The target is a VOC family protein from Streptomyces: MTILKTYARLWTDDLDHALPLLEQLTGEQPHLRLAFEKVGLAAIGDFLVIAGPAEERAKYGHASATVVVEDLDALQATLVAAEATITTPVTDGPTGRFLYARHADGAGVEYVEWNRQLVGRLIRA

The starting binder is a nanobody: QVQLQESGGGLVQAGGSLRLSCAASGTIVRPVTMGWYRQAPGKERELVAGINSDGSTNYADSVKGRFTISRDNAKNTVYLQMNSLKPEDTAVYYCAVALIYIRGSPPEPDYWGQGTQVTVSS

Structure prediction before any mutation:
Amino acid sequence: MTILKTYARLWTDDLDHALPLLEQLTGEQPHLRLAFEKVGLAAIGDFLVIAGPAEERAKYGHASATVVVEDLDALQATLVAAEATITTPVTDGPTGRFLYARHADGAGVEYVEWNRQLVGRLIRA
Amino acid sequence: QVQLQESGGGLVQAGGSLRLSCAASGTIVRPVTMGWYRQAPGKERELVAGINSDGSTNYADSVKGRFTISRDNAKNTVYLQMNSLKPEDTAVYYCAVALIYIRGSPPEPDYWGQGTQVTVSS
Repeated sequence: MTILKTYARLWTDDLDHALPLLEQLTGEQPHLRLAFEKVGLAAIGDFLVIAGPAEERAKYGHASATVVVEDLDALQATLVAAEATITTPVTDGPTGRFLYARHADGAGVEYVEWNRQLVGRLIRA
Repeated sequence: QVQLQESGGGLVQAGGSLRLSCAASGTIVRPVTMGWYRQAPGKERELVAGINSDGSTNYADSVKGRFTISRDNAKNTVYLQMNSLKPEDTAVYYCAVALIYIRGSPPEPDYWGQGTQVTVSS
């Protein structure tokens, strides 16, 4: 159940408004961009920026982090044994499979198992 | 689901011009990458031009200087201005969109249009 990457989530109305500062602070350009449902997302450094109209991006405000793991099924078993609640079950998404959990202490987190292409290009490149 | 509607194909004399357009509809999310591919008879489909949501562009060497890609993000529409057309440009041209961009990787389209025929006569 290895954690491969952790992103802190940020929310904005438009990626073009948020990205210039993050590029300056990290010294990097975004390594991953997504269009998903009604939001746009950009991963840069250890940030995941979620952009869209206020009502759309608010749907993602319950989770403060996105954590990429090697084995989502093993991670889910660990979370359940630790008394976390699975608030969104394992679901197919554009980067692989994901779930949302609320830890017993109240923390909300998205856990993602990236497909082999993304792992190969962004983790093990 | 994203739906792609192409227009602007047809028959043109060598040296002429055509403008292709393609509107993406369905989900209101702005596609990360939009582009044009072409496939001539007996050949593999090849990338002609792509444009990212930030406006950066990419062109096949065979069309650089003759073709210009642009996009209207408000309408989720991509355009391909084709000038100085040659008989070897004859192909079915496909609009494509990608919802994922990985830095350093070629785009991998998620949705394709039905294609529009471009024929350039000698």

The site centers on a target strand running from His31 to Ala35. The binder's CDR3 loop pairs with it backbone to backbone and reaches the helix carrying the target's Leu118 and Arg121, while CDR1 lies by the target's Glu37 and Lys38. Numbering is sequential along each chain, with no antibody scheme. All structures and outcomes here come from computation, and no affinity has been measured.

## Positions 103 and 105

What does Arg103Pro/Ser105Asp do? The binder's Arg103 touches the target's Gln29 and hydrogen bonds to the backbone at Pro30 and His31, while Ser105 hydrogen bonds to the target's Arg121.

The predicted effect is positive, and both swaps are kept. Pro103 gives up the hydrogen bonds but still rests on His31, and Asp105 forms a salt bridge with Arg121. The charge pair may help, as may a stiffer loop, but their shares cannot be separated.

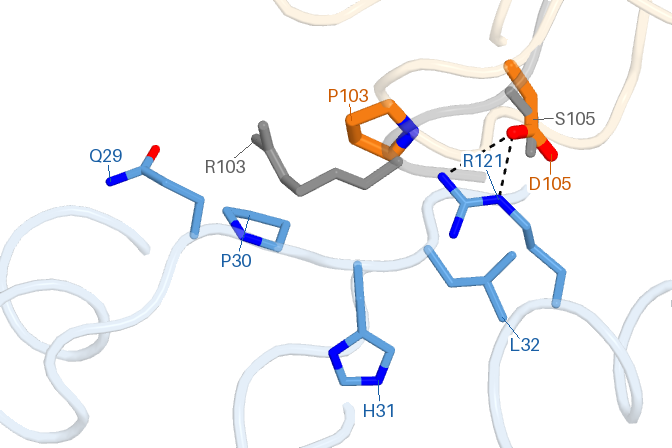
Arg103Pro/Ser105Asp near the target's His31 and Arg121, with old side chains gray, new ones orange and target residues blue. In every panel, a dashed line is a polar contact in that particular model; the text follows the consensus of the predictions, so the two can differ.

## Positions 100 and 105

How does Ile100Asp/Asp105Lys fare? The binder's Ile100 lies against the target's Pro94 and Thr95, and Asp105 pairs with its Arg121.

This design underperforms badly in silico, with no reliable placement on the target. Plausibly, aspartate is too polar for that contact and lysine repels Arg121; either could be enough.

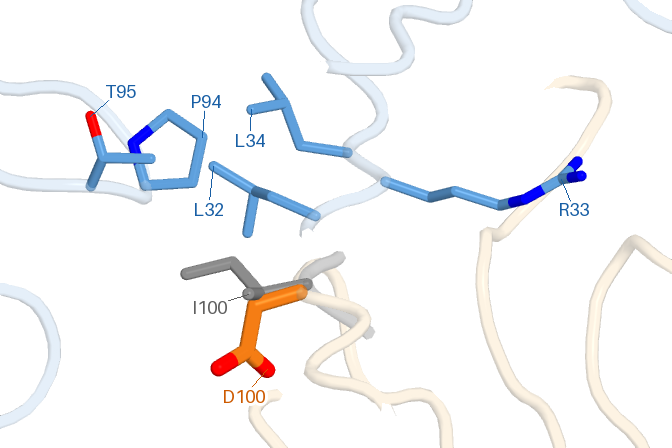
Ile100Asp, overlaid on the earlier pose, near the target's Leu34, Pro94 and Thr95.

## Position 31

What happens with Pro31Phe? The binder's Pro31, in CDR1, has no consistent contact with the target.

It outperforms the best design so far in silico and is carried forward. The ring meets the target's Leu15, Val39, Gly40, Ala51 and Gly52, a nonpolar patch whose small residues probably leave it room. Nearby, the binder's Arg30 gains a salt bridge to the target's Asp14, while Val29 loses its contacts.

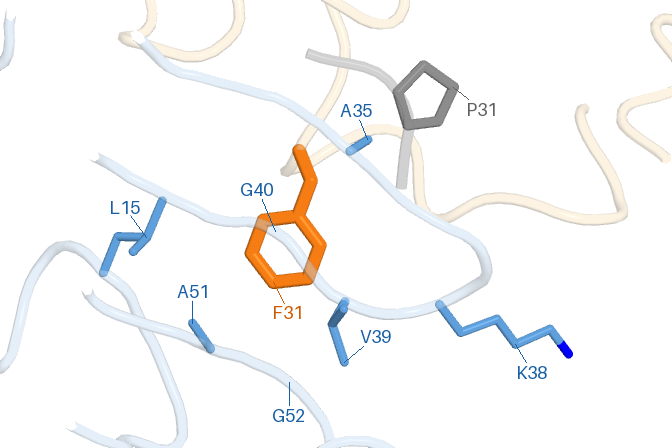
Pro31Phe among the target's Leu15, Val39, Gly40, Ala51 and Gly52, with the old binder overlaid on the new pose.

## Position 27

Does Thr27Tyr matter? The binder's Thr27 only grazes the target's Ala35 and Glu37.

The prediction hardly moves, so threonine stays. Tyrosine spreads across the target's Ala35, Phe36 and Glu37, but the added contact brings no evident benefit.

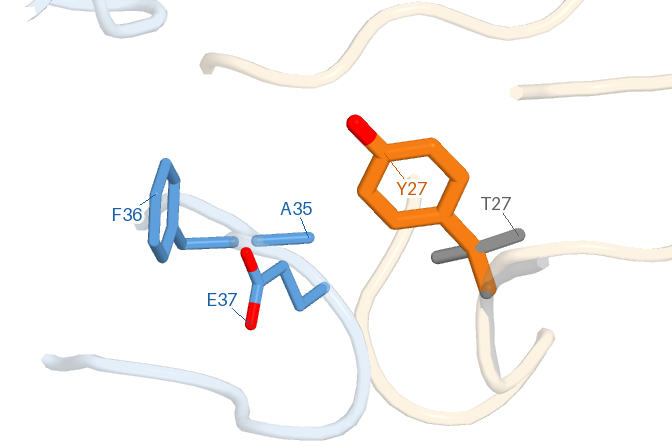
Thr27Tyr beside the target's Ala35, Phe36 and Glu37.

## Positions 31 and 101

What comes of Phe31Leu/Tyr101Met? The binder's Phe31 covers the nonpolar patch, and Tyr101 meets the target's Arg33 through both packing and a backbone hydrogen bond.

The predicted effect is strongly negative. Leu31 reaches only the target's Val39 and Gly40, while Met101 keeps both links to Arg33. Poorer coverage of the patch is a likely cause, though losing an aromatic ring beside arginine could also count.

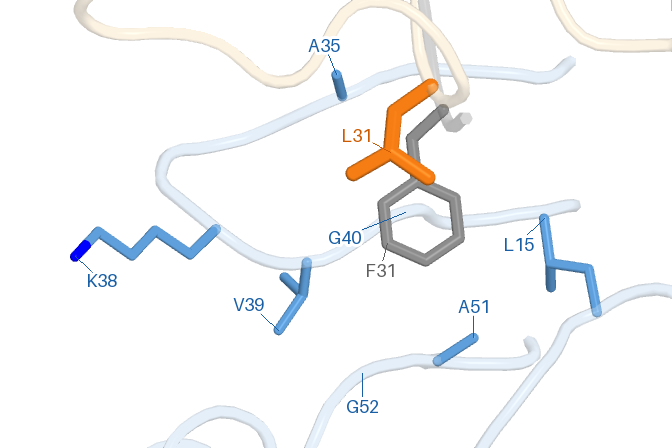
Phe31Leu by the target's Leu15, Val39, Gly40, Ala51 and Gly52.

## Position 99

And Leu99Met? The binder's Leu99 touches the target's Pro94 and shares a backbone hydrogen bond with its Ala35.

The two designs are about level in silico, and leucine remains. Methionine preserves the bond and leans on Ala35 instead of Pro94, apparently an even trade.

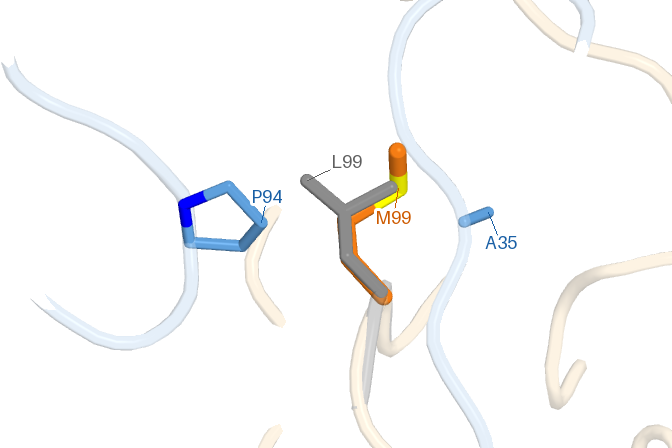
Leu99Met with the target's Ala35 and Pro94.

## Positions 54 and 102

How does Asp54Thr/Ile102Val compare? The binder's Asp54, in CDR2, sits against the target's Arg33, and Ile102 against its Leu118 and Arg121.

The pair underperforms in silico. Thr54 still touches Arg33, but the shorter Val102 no longer reaches Leu118. The cost could lie in that lost hydrophobic contact or in removing a negative charge beside arginine.

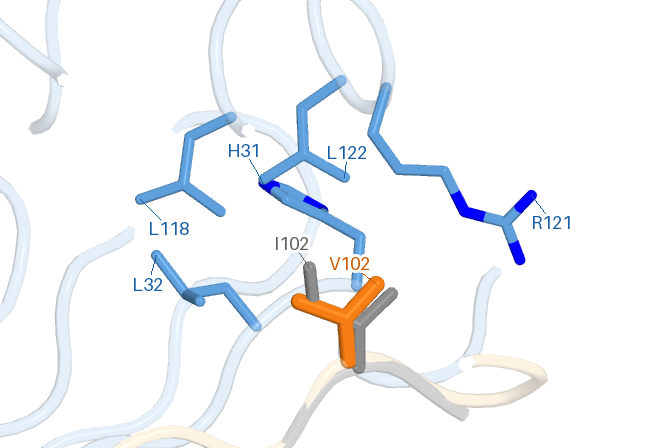
Ile102Val near the target's Leu118, Arg121 and Leu122.

## Position 27 again

What about Thr27Asn? The binder's threonine makes only glancing contact with the target's Ala35 and Glu37.

The predicted effect is neutral, and the swap is dropped. Asparagine finds no lasting partner. With threonine, tyrosine and asparagine all faring alike, this position seems to contribute little.

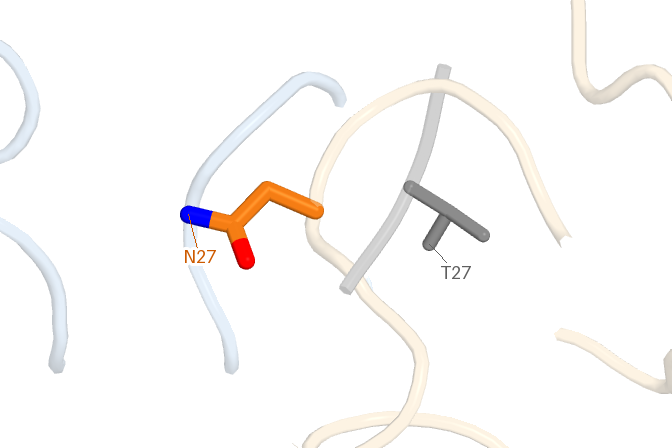
Thr27Asn, with the old binder overlaid on the new pose and no target residue close enough to draw.

## Position 28

What follows from Ile28Pro? The binder's Ile28 rests on the target's Lys38 and Pro53.

Little changes in silico, so isoleucine is retained. Proline loses both contacts and just brushes the target's Glu37, suggesting that isoleucine's packing here is dispensable.

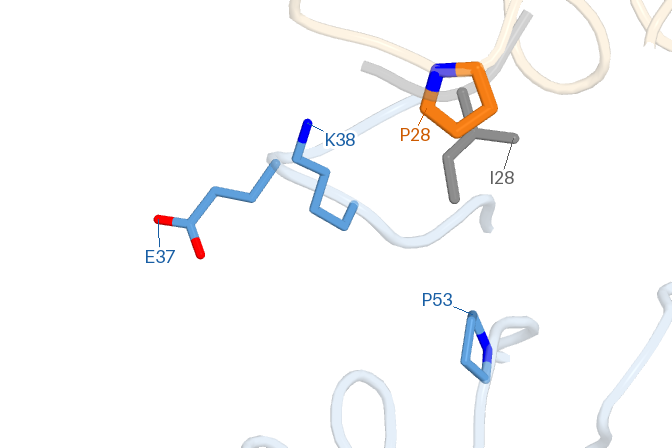
Ile28Pro near the target's Glu37, Lys38 and Pro53.

## Positions 100 and 101

Where does Ile100Glu/Tyr101Gln lead? The binder's Ile100 contacts the target's Pro94 and Thr95, and Tyr101 lies along its Arg33.

The predicted effect is sharply negative, and no dependable bound arrangement emerges. Two hydrophobic side chains become polar at the center of the interface, where shedding water would probably be costly.

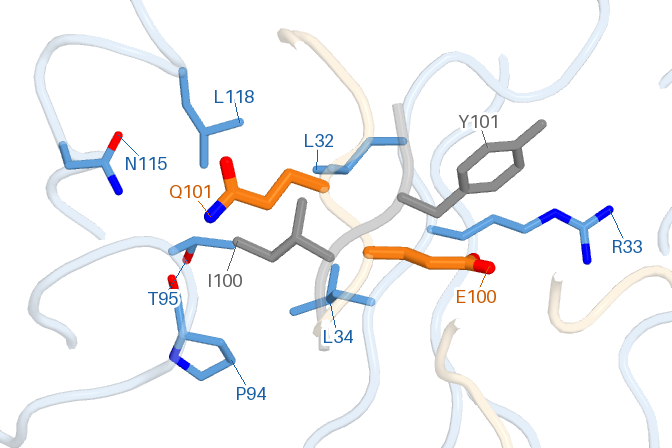
Ile100Glu/Tyr101Gln, overlaid on the earlier pose, near the target's Arg33, Pro94 and Thr95.

## Positions 100 and 103

What does Ile100Leu/Pro103Asp bring? The binder's Ile100 sits on the target's Pro94 and Thr95, while Pro103 now only skims its Pro30, His31 and Arg121.

It underperforms by a wide margin in silico. Leu100 trades its partners for the target's Leu32, and Asp103 restores a backbone hydrogen bond to His31. Leucine's different branching may fit poorly, or the loop may miss proline's rigidity.

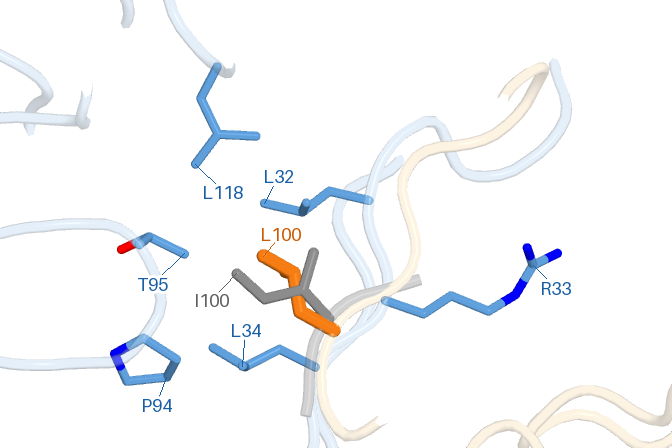
Ile100Leu near the target's Leu32, Pro94 and Thr95.

## Positions 32 and 54

How does Val32Ile/Asp54Trp turn out? The binder's Val32 has slight contact with the target's Ala35, and Asp54 adjoins its Arg33.

The predicted effect is large and negative. Ile32 touches the target's Arg33 and Leu34, and Trp54 touches Arg33, but the binder's Arg30 loses salt bridges to the target's Asp14 and Asp16. The extra bulk may displace CDR1, and the negative charge by Arg33 is again gone.

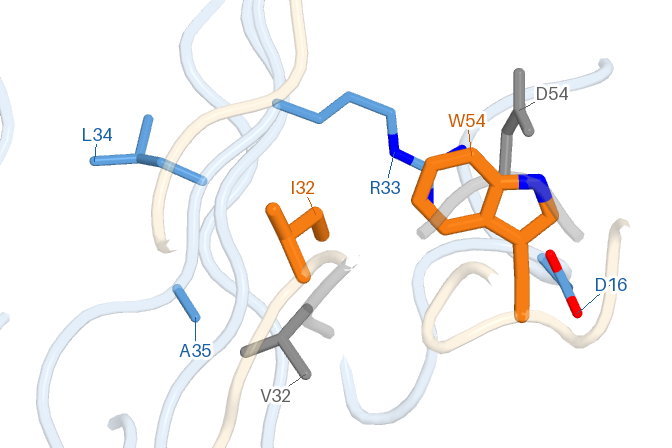
Val32Ile/Asp54Trp near the target's Asp16, Arg33 and Leu34.

## Positions 53 and 99

What is the effect of Ser53Ala/Leu99Gly? The binder's Ser53 is just within reach of the target's Arg33, while Leu99 bonds to its Ala35 and touches Pro94.

This design underperforms in silico. Ala53 settles against Arg33, and Gly99 keeps only the backbone bond. Unlike methionine, glycine offers no replacement packing and may loosen the loop, although the swap at 53 could share the blame.

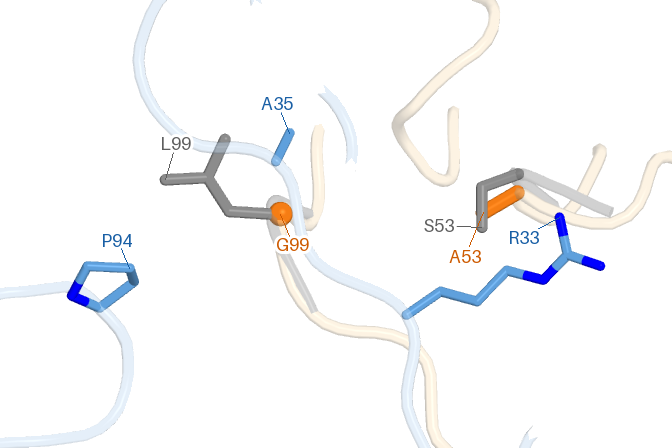
Ser53Ala/Leu99Gly with the target's Arg33, Ala35 and Pro94.

## Positions 99 and 100

How about Leu99Arg/Ile100Phe? Both original binder residues touch the target's Pro94, with Leu99 also bonding to Ala35 and Ile100 reaching Thr95.

Here the predicted effect is negative. Arg99 keeps leucine's contacts, whereas Phe100 moves over to the target's Leu32, Leu34 and Leu118. Those hydrophobic partners look suitable, so the cost may come from leaving Pro94 or from arginine's charge.

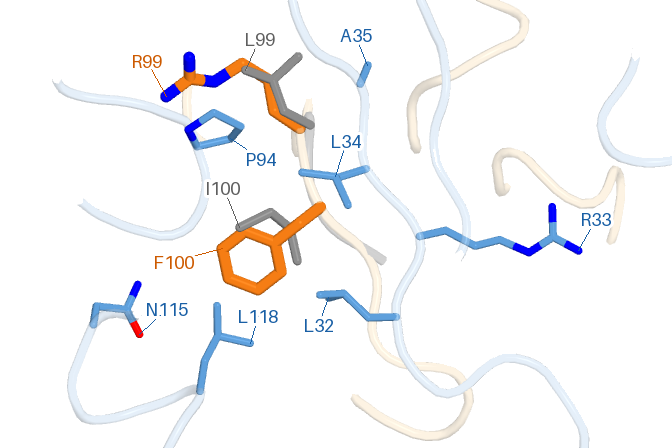
Leu99Arg/Ile100Phe near the target's Leu32, Leu34, Pro94 and Leu118.

## Positions 28 and 100

What does Ile28Phe/Ile100Val change? The binder's Ile28 meets the target's Lys38 and Pro53, and Ile100 its Pro94 and Thr95.

The pair outperforms the best design so far in silico, and both swaps stay. Phe28 keeps the same partners, perhaps with a broader face, while Val100 holds Pro94 and lets go of Thr95. The contacts do not show which swap supplies the gain.

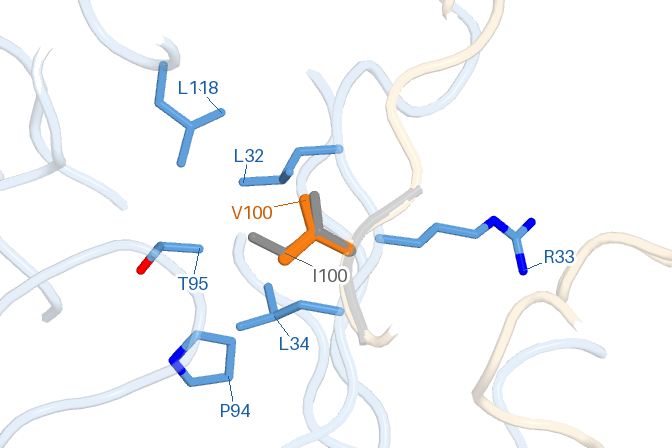
Ile100Val near the target's Leu34, Pro94 and Thr95.

## What the target wants

The best design overall carries Ile28Phe/Pro31Phe/Ile100Val/Arg103Pro/Ser105Asp. It far outperforms the start in silico, with a confidently modelled interface.

Its sequence is: QVQLQESGGGLVQAGGSLRLSCAASGTFVRFVTMGWYRQAPGKERELVAGINSDGSTNYADSVKGRFTISRDNAKNTVYLQMNSLKPEDTAVYYCAVALVYIPGDPPEPDYWGQGTQVTVSS

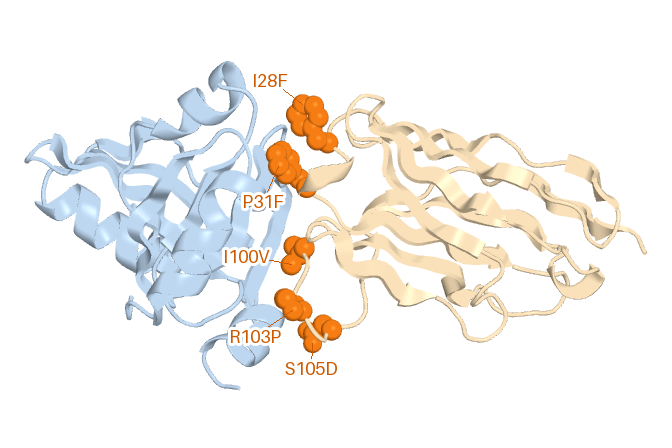
The final complex, with the target pale blue, the binder pale orange and the changed side chains as orange spheres.

The predictions favor a CDR3 whose backbone pairs with the target's Ala35 and Arg33 through binder positions 99 and 101. Around that pairing, they favor leucine or methionine at 99, valine or isoleucine at 100 against the target's Pro94, tyrosine at 101, and isoleucine at 102 to reach the target's Leu118. Proline at 103 and aspartate at 105, facing the target's Arg121, help as a pair.

In CDR1, the clearest predicted gain is phenylalanine at 31, on the patch around the target's Val39 and Ala51, and it is the only improvement traced to a single swap. Phenylalanine also suits 28, while 27 is tolerant.

The predictions argue against charge, leucine or phenylalanine at 100, lysine at 105, glycine at 99, smaller side chains at 31 or 102, and replacing the binder's Asp54. Most of these warnings rest on paired swaps, so the individual culprits remain uncertain.